The target was a guanylate kinase-like domain-containing protein from Artemia franciscana.

Target sequence: MLIGPLSEYVLDKLTDQPTEYVRCLPEIVRASASFVEKAMNDLIYLNCRRRGSHFECTSVQAVRDIAESNRHCVLDVPLYCVEKLHQCRIFPIVIFIKFKSVKQIREVKDGRLPAEKLSGKAAKEMYDHASKLEVEYRHFISAIVPAGSSFAYIRTQVVAAVKEEQRKTIWVPSGSLW

Starting minibinder sequence: SLSDEDLSFDRIRGRDAGGEVIATFTSPELRRAVIELAAKPREERSRRLGAAQTAASPEELIAALQ

Co-folded model of the target and the binder:
């Protein structure tokens, strides 16, 4: 999982070519709200969003299937879903992209991304939001990577951090303390 | 309800889905720490379990849970 300022653009850059990184796409679910809520409570679905007459749901089994295929499952779900993943014995690598300032966010360049569209207000909102997430969810963050002046640099730092985190070992409960 | 499995910790590698268990640890000290932790609010349990993930040794693991 990627979090922090511009993380959605870095995620797009990570998955924009045939690589080992594959985005876990939501399923279209045409069912009642009560059916979907039960499926989330039973940990069949990690997260569900209403889209008019249907739901878009992220399947826990789809996450497992991608991860077992020797590819990195890229999750685009809220951070509070990490606890649900732990209950399923899935331990995501959570990378926080740390910027030094609002100015640094605005200065990131990539010819494919609209860096010029980012207002000072939007950059400040991203910076402030990321600062709150870093404090609130510090215990879920696996690694903090320094931002740089290009998305290509940031992507390189993220890939290196993922490799290092995959090499490390962690302690988890044998049972269901969560 | 705590089972014997609830009173031990696994050390895993490849922390994507289904990471490989390379060791399992338990001790009287760990069991006491887990029992006390289970009585805490869910948010506090989550924070302590997150902090314990990166313990370098069983002693640090136990300390992180307390």
């Amino acid at each position: 999982m990627l979090i922090g300022p511009l993380s959605e653009y870095v995620l797009d850059k990570l998955t924009d070519q045939p690589t080992e990184y594959v985005r876990c796409l939501p399923e279209i679910v045409r069912a009642s709200a009560s059916f979907v809520e039960k499926a989330m409570n039973d940990l069949i679905y990690l997260n569900c969003r209403r889209r008019g007459s249907h739901f878009e749901c992220t399947s826990v089994q789809a996450v497992r299937d991608i991860a077992e295929s020797n590819r990195h499952c890229v999750l685009d779900v809220p951070l509070y879903c990490v606890e649900k993943l732990h209950q399923c014995r899935i331990f995501p690598i959570v990378i926080f992209i740390k910027f030094k300032s609002v100015k640094q966010i605005r200065e990131v360049k990539d010819g494919r991304l609209p860096a010029e569209k980012l207002s000072g207000k939007a950059a400040k909102e991203m910076y402030d939001h990321a600062s709150k997430l870093e404090v609130e969810y510090r215990h879920f963050i696996s690694a903090i990577v320094p931002a740089g002046s290009s998305f290509a640099y940031i992507r390189t730092q993220v890939v290196a951090a993922v490799k290092e985190e995959q090499r490390k070992t962690i302690w988890v409960p044998s049972g269901s303390l969560w | 309800s705590l089972s014997d499995e609830d009173l031990s910790f696994d050390r895993i590698r490849g922390r994507d889905a289904g990471g490989e268990v390379i060791a399992t640890f338990t001790s009287p000290e760990l069991r006491r720490a887990v029992i006390e932790l289970a009585a805490k609010p869910r948010e506090e349990r989550s924070r302590r379990l997150g902090a314990a993930q990166t313990a370098a040794s069983p002693e640090e693991l136990i300390a992180a849970l307390q």

All structures and binding outcomes here were computed rather than measured, with each mutation judged by how the interface scored in a predicted complex.

The first step put threonine in place of the binder's Ser8, and predicted affinity held steady. In this loop, both residues made the same backbone and side-chain hydrogen bonds to the target's Ser174. Threonine retains the hydroxyl, and its extra methyl apparently added nothing. The starting design remained the baseline.

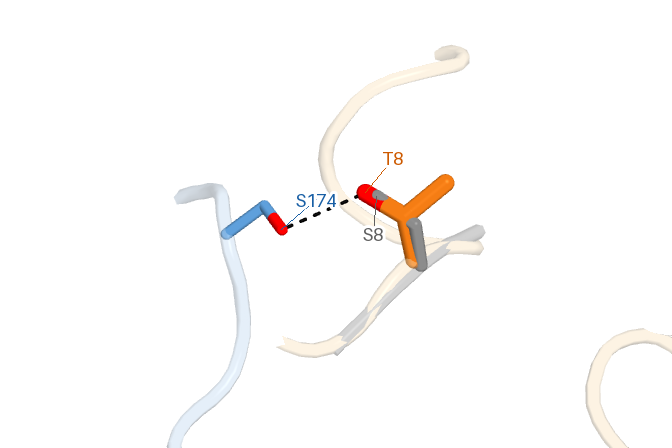
Threonine in place of Ser8 beside target Ser174, with the old side chain gray, the new one orange and target residues blue. These views use one predicted model apiece and draw its polar contacts as dashes; the text follows the consensus of the predictions, so the two can differ.

Next came phenylalanine in place of Leu2, threonine in place of Ser46 and methionine in place of Arg47. Together they tied with the baseline in the prediction. Phe2 rested more fully on the target's Leu177. In the binder's second helix, Thr46 hydrogen-bonded to target Glu83 and packed against Phe140, while Met47 gave up most of arginine's contact with target His139. Gains and losses may have cancelled, and none of the mutations was kept.

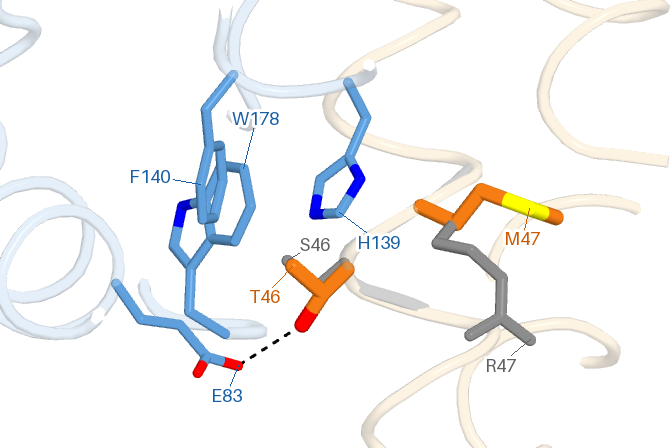
Threonine in place of Ser46 and methionine in place of Arg47, with target Glu83, His139, Phe140 and Trp178.

Serine in place of Asp10, in the binder's first strand, made no difference by the score. The salt bridge to target Arg89 disappeared, but the backbone pairing with target Val172 and hydrogen bonding to Ser174 survived. The charge therefore seemed dispensable, and the baseline stayed as it was.

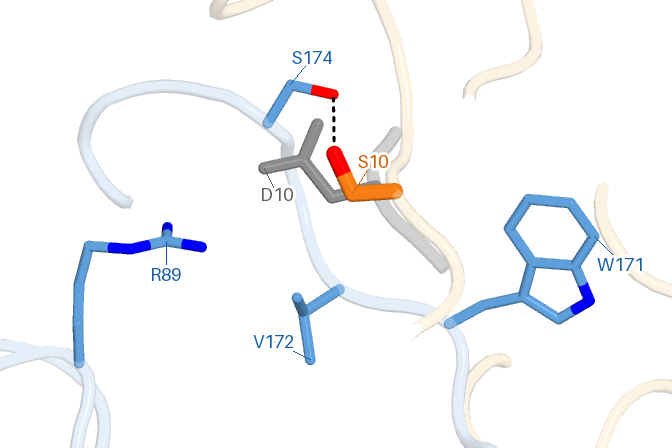
Serine in place of Asp10, with target Arg89, Trp171, Val172 and Ser174.

The following step combined serine in place of Asp16, glutamate in place of Ala51 and methionine in place of Gln53. This design came out ahead in the prediction. Ser16 preserved a loop hydrogen bond to target Gln166, and Glu51 only grazed target His139. In the second helix, Gln53 had leaned on target Ile170 and paired its backbone with Trp171; methionine did both and also reached His86 and Phe91. A flexible, nonpolar side chain plausibly suited that cluster, though its share of the gain was not isolated. All three mutations entered the baseline.

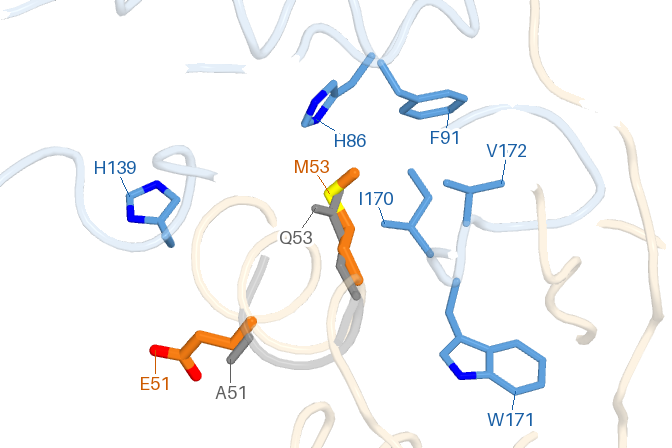
Methionine in place of Gln53 and glutamate in place of Ala51, with target His86, Phe91, His139 and Ile170.

On this new background, threonine in place of Ser8 again left predicted affinity level. The hydrogen bonds to target Ser174 persisted, while other binder residues traded contacts with target Trp178 for contacts with Leu177. Serine stayed.

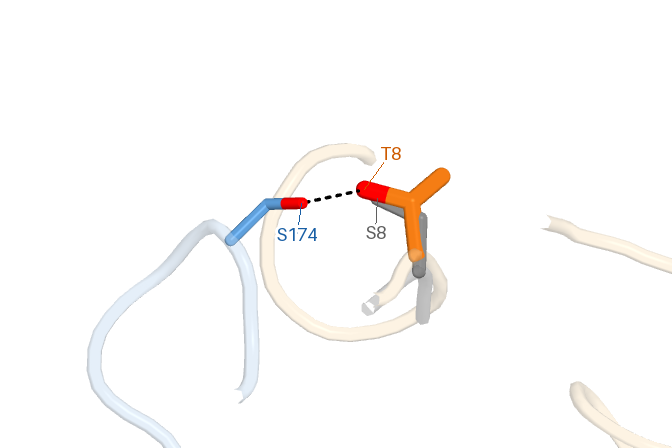
Threonine in place of Ser8, next to target Ser174.

Glutamine in place of Ser16, leucine in place of Phe25 and threonine in place of Arg47 gave a design that was inferior by the score. The longer Gln16 left target Gln166 for His72 and Ile93. Leu25, in the second strand, still touched target Trp171 but had no aromatic ring to offer, and Thr47 scarcely reached target His139. Any of these could have contributed, and the set was dropped.

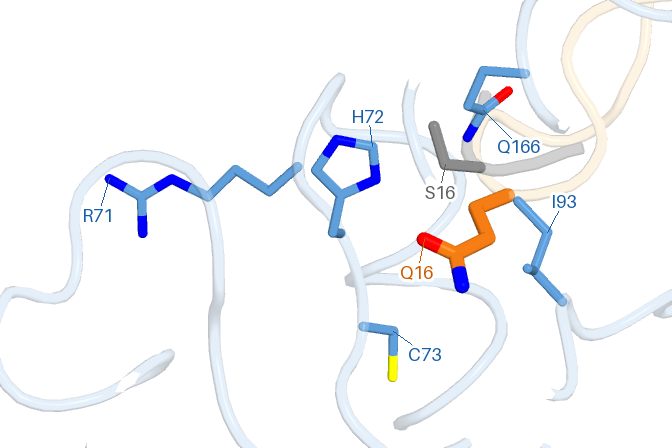
Glutamine in place of Ser16, with target His72, Ile93 and Gln166.

With alanine in place of Gly50, predicted affinity rose. Glycine had only skimmed target His139, whereas the new methyl group settled against both His139 and Phe140. Alanine also favors a helix more than glycine does, so it may have steadied the second helix while filling a small gap. This design became the baseline.

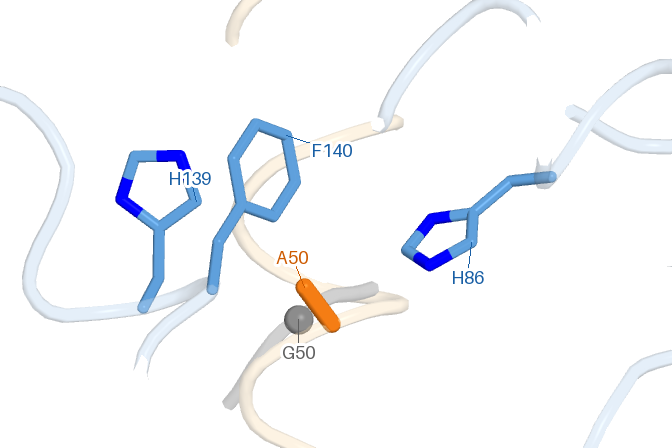
Alanine in place of Gly50, with target His86, His139 and Phe140.

Another step brought threonine in place of Ser8, valine in place of Ile12 and glutamate in place of Ala23. The prediction placed it even with the baseline. Thr8 behaved as before. In the first strand, the shorter Val12 kept its backbone pairing with target Ile170 but stopped packing against Phe91, Ile170 and Val172, while Glu23 newly touched target Trp171. Nothing was carried forward.

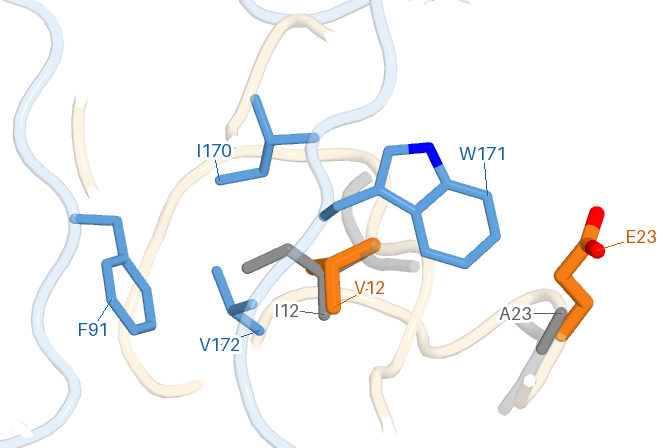
Valine in place of Ile12 and glutamate in place of Ala23, with target Phe91, Ile170, Trp171 and Val172.

Predicted affinity fell sharply with tyrosine in place of Asp10, threonine in place of Arg42 and methionine in place of Leu49. Tyr10 lost the salt bridge to target Arg89 and the hydrogen bond to Ser174, and Thr42 lost arginine's salt bridge to target Glu83. Met49 covered the same target residues as leucine: Pro173, Leu177 and Trp178. The binder's Glu5 and Asp6 also lost hydrogen bonds to the backbone of target Gly175 and Ser176. Since serine had been tolerated at position 10, the bulky ring may have disturbed the neighboring loop, but the causes could not be separated. The baseline stood.

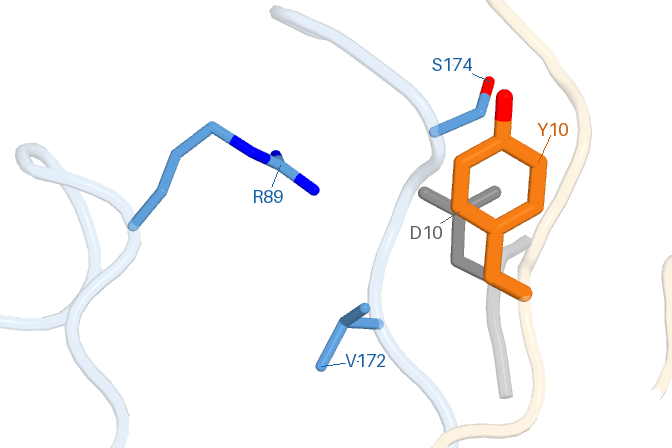
Tyrosine in place of Asp10, with target Arg89, Val172 and Ser174.

Tyrosine in place of Arg45, in the second helix, came out behind in the prediction and was discarded. It retained arginine's packing and hydrogen bond with target Leu177 and even added contact with Trp178. Elsewhere, binder Asp6 lost its bond to Leu177, and binder Ile12 its packing on target Ile170. The local contacts did not explain the decline, although a rigid ring may have shifted the fit.

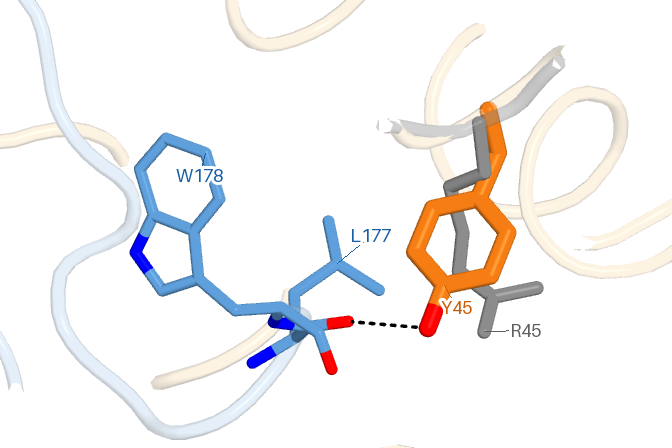
Tyrosine in place of Arg45, with target Leu177 and Trp178.

The next design carried lysine in place of Arg11, histidine in place of Arg15 and methionine in place of Leu61, and it was inferior by the score. Lys11 lost a hydrogen bond to target Thr169, while Met61 stayed against target Trp171. The largest change in contacts was at loop position 15. Arginine had lain along target Phe91, Ile93 and Ile170, hydrogen-bonded to Ser142 and the Pro92 backbone, and formed a salt bridge with Glu165. Histidine, shorter and mostly uncharged, touched only Ile93. That loss was a likely but unproven cause, and the baseline was retained.

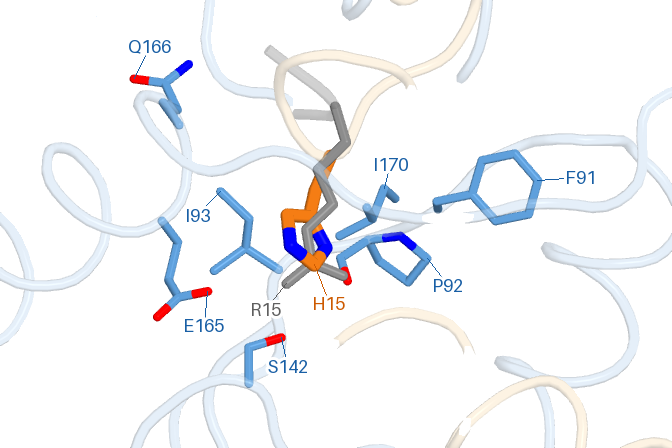
Histidine in place of Arg15, with target Phe91, Pro92, Ile93, Ser142, Glu165 and Ile170.

Predicted affinity also fell with arginine in place of Met53. Arginine hydrogen-bonded to target His86 and kept the contacts with Ile170 and Trp171, but no longer packed against His86, Phe91 or Trp178. A charged tip was apparently a poor substitute for nonpolar contact among these rings, so methionine stayed.

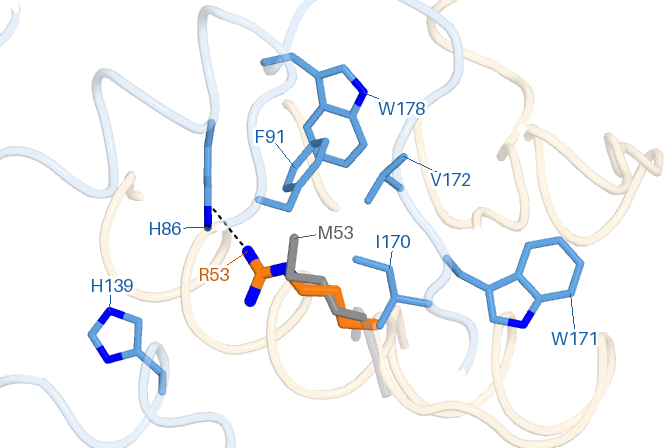
Arginine in place of Met53, with target His86, Phe91, Ile170, Trp171 and Trp178.

Histidine in place of Ile12 came out behind in the prediction as well. It touched the same target residues, Phe91, Ile170 and Val172, and kept the backbone pairing, although binder Met53 lost contact with target His86. A polar ring may have been costly to bury in this greasy patch. Isoleucine was kept.

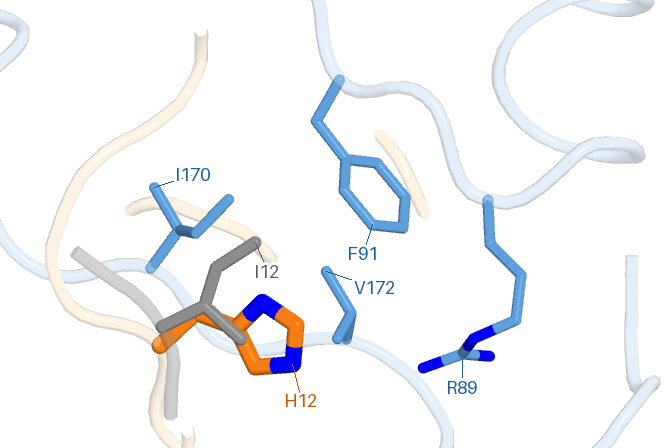
Histidine in place of Ile12, with target Arg89, Phe91, Ile170 and Val172.

Valine in place of Ile12, now on its own, was comparable to the baseline by the score and did not replace it. Its backbone still paired with target Ile170, but the side-chain packing was gone. Set beside histidine, this suggested that a nonpolar, strand-favoring residue mattered more here than the extent of contact.

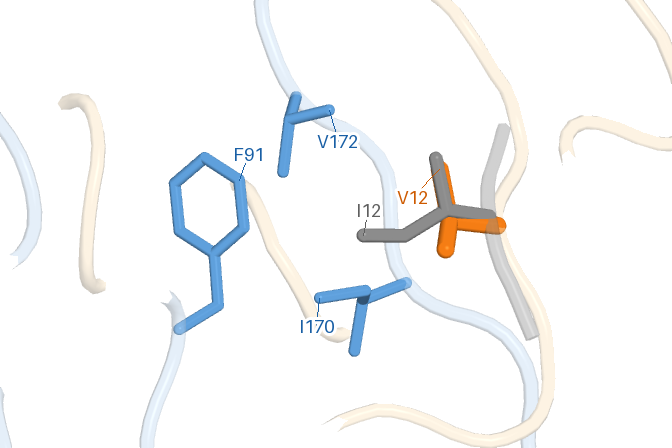
Valine in place of Ile12, with target Phe91, Ile170 and Val172.

Leucine in place of Arg48 left predicted affinity essentially unchanged. Neither residue at this position of the second helix had lasting contact with the target, which probably explained the indifference. Arginine remained.

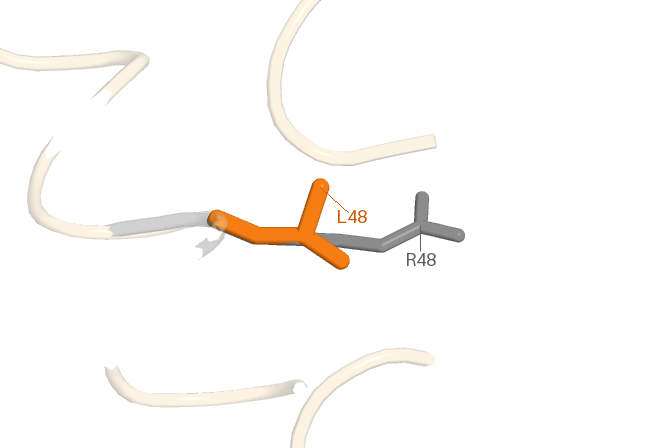
Leucine in place of Arg48, with no target residue near enough to be drawn.

With glutamine in place of Arg42, the prediction was again a draw. The salt bridge to target Glu83 became a hydrogen bond, and the amide also bonded to the backbone of target Trp178. A long, neutral polar side chain seemed an adequate substitute, but the baseline did not change.

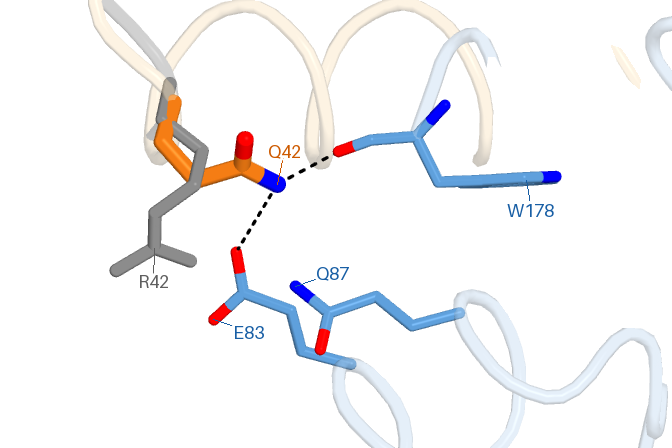
Glutamine in place of Arg42, with target Glu83, Gln87 and Trp178.

Aspartate in place of Ser8, proline in place of Asp10 and glutamate in place of Arg15 came out far behind in the prediction. All three positions lost steady contact with the target, and the binder's Glu5 and Asp6 lost their hold on target residues Ser174 to Ser176. Proline lacks the backbone amide hydrogen used in strand pairing, and glutamate reversed a charge that had complemented target Glu165. Either could have loosened the interface, as could the loss of Ser8's hydroxyl. None was adopted.

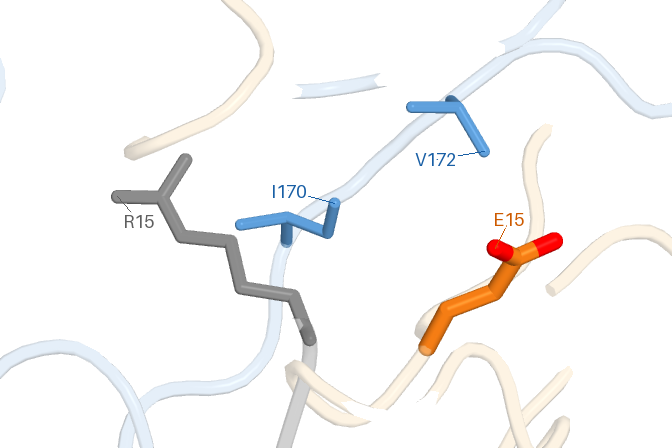
Glutamate in place of Arg15, with the old binder laid onto the new pose and target Ile170 and Val172 drawn.

Leucine in place of Arg45 was neither superior nor inferior by the score. It still packed against target Leu177 but could not hydrogen-bond to its backbone. Leucine lost that bond without penalty, whereas tyrosine kept it and fell behind, so side-chain shape probably mattered more than the bond. The baseline was unchanged.

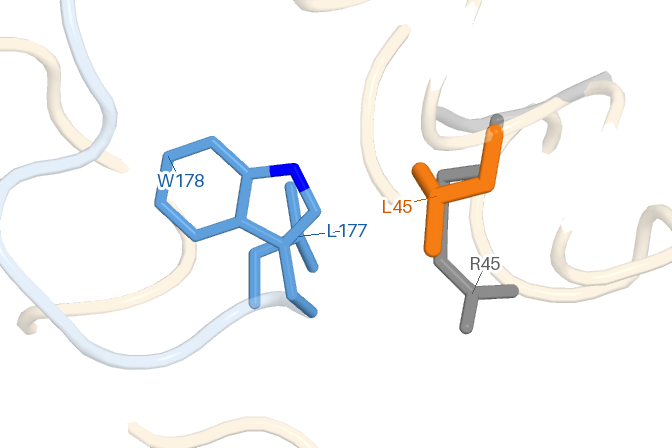
Leucine in place of Arg45, with target Leu177 and Trp178.

The best design overall carried serine in place of Asp16, alanine in place of Gly50, glutamate in place of Ala51 and methionine in place of Gln53. It came out far ahead of the starting design in the prediction, with a confidently modelled interface.

Final sequence: SLSDEDLSFDRIRGRSAGGEVIATFTSPELRRAVIELAAKPREERSRRLAEAMTAASPEELIAALQ

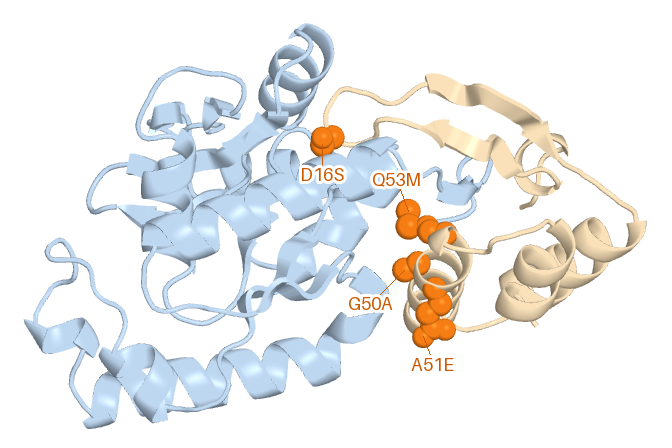
The whole final complex, with the target pale blue, the binder pale orange and side chains that differ from the start as orange spheres.

For this target, the predictions favored a binder whose first strand and preceding loop paired with the backbone from target Ile170 to Gly175. Along that stretch, the binder did well with serine or threonine at position 8, a small polar residue at 10, and isoleucine or valine at 12. Binder Phe9, Arg11, Phe25 and Leu61 surrounded target Trp171, though none was tested alone. The best design also kept Arg15, whose length and charge suited the surface from target Phe91 to Glu165.

In the binder's second helix, the predictions favored alanine at 50 against target His139 and Phe140, and methionine at 53 against His86, Phe91 and Ile170. Arginine or glutamine served at 42, and arginine or leucine at 45, while the salt bridges at 10 and 42 each appeared optional. The predictions disfavored histidine at 12, tyrosine at 45 and arginine at 53. With less certainty, because these mutations came in groups, they also argued against proline or tyrosine at 10 and against giving up Arg15.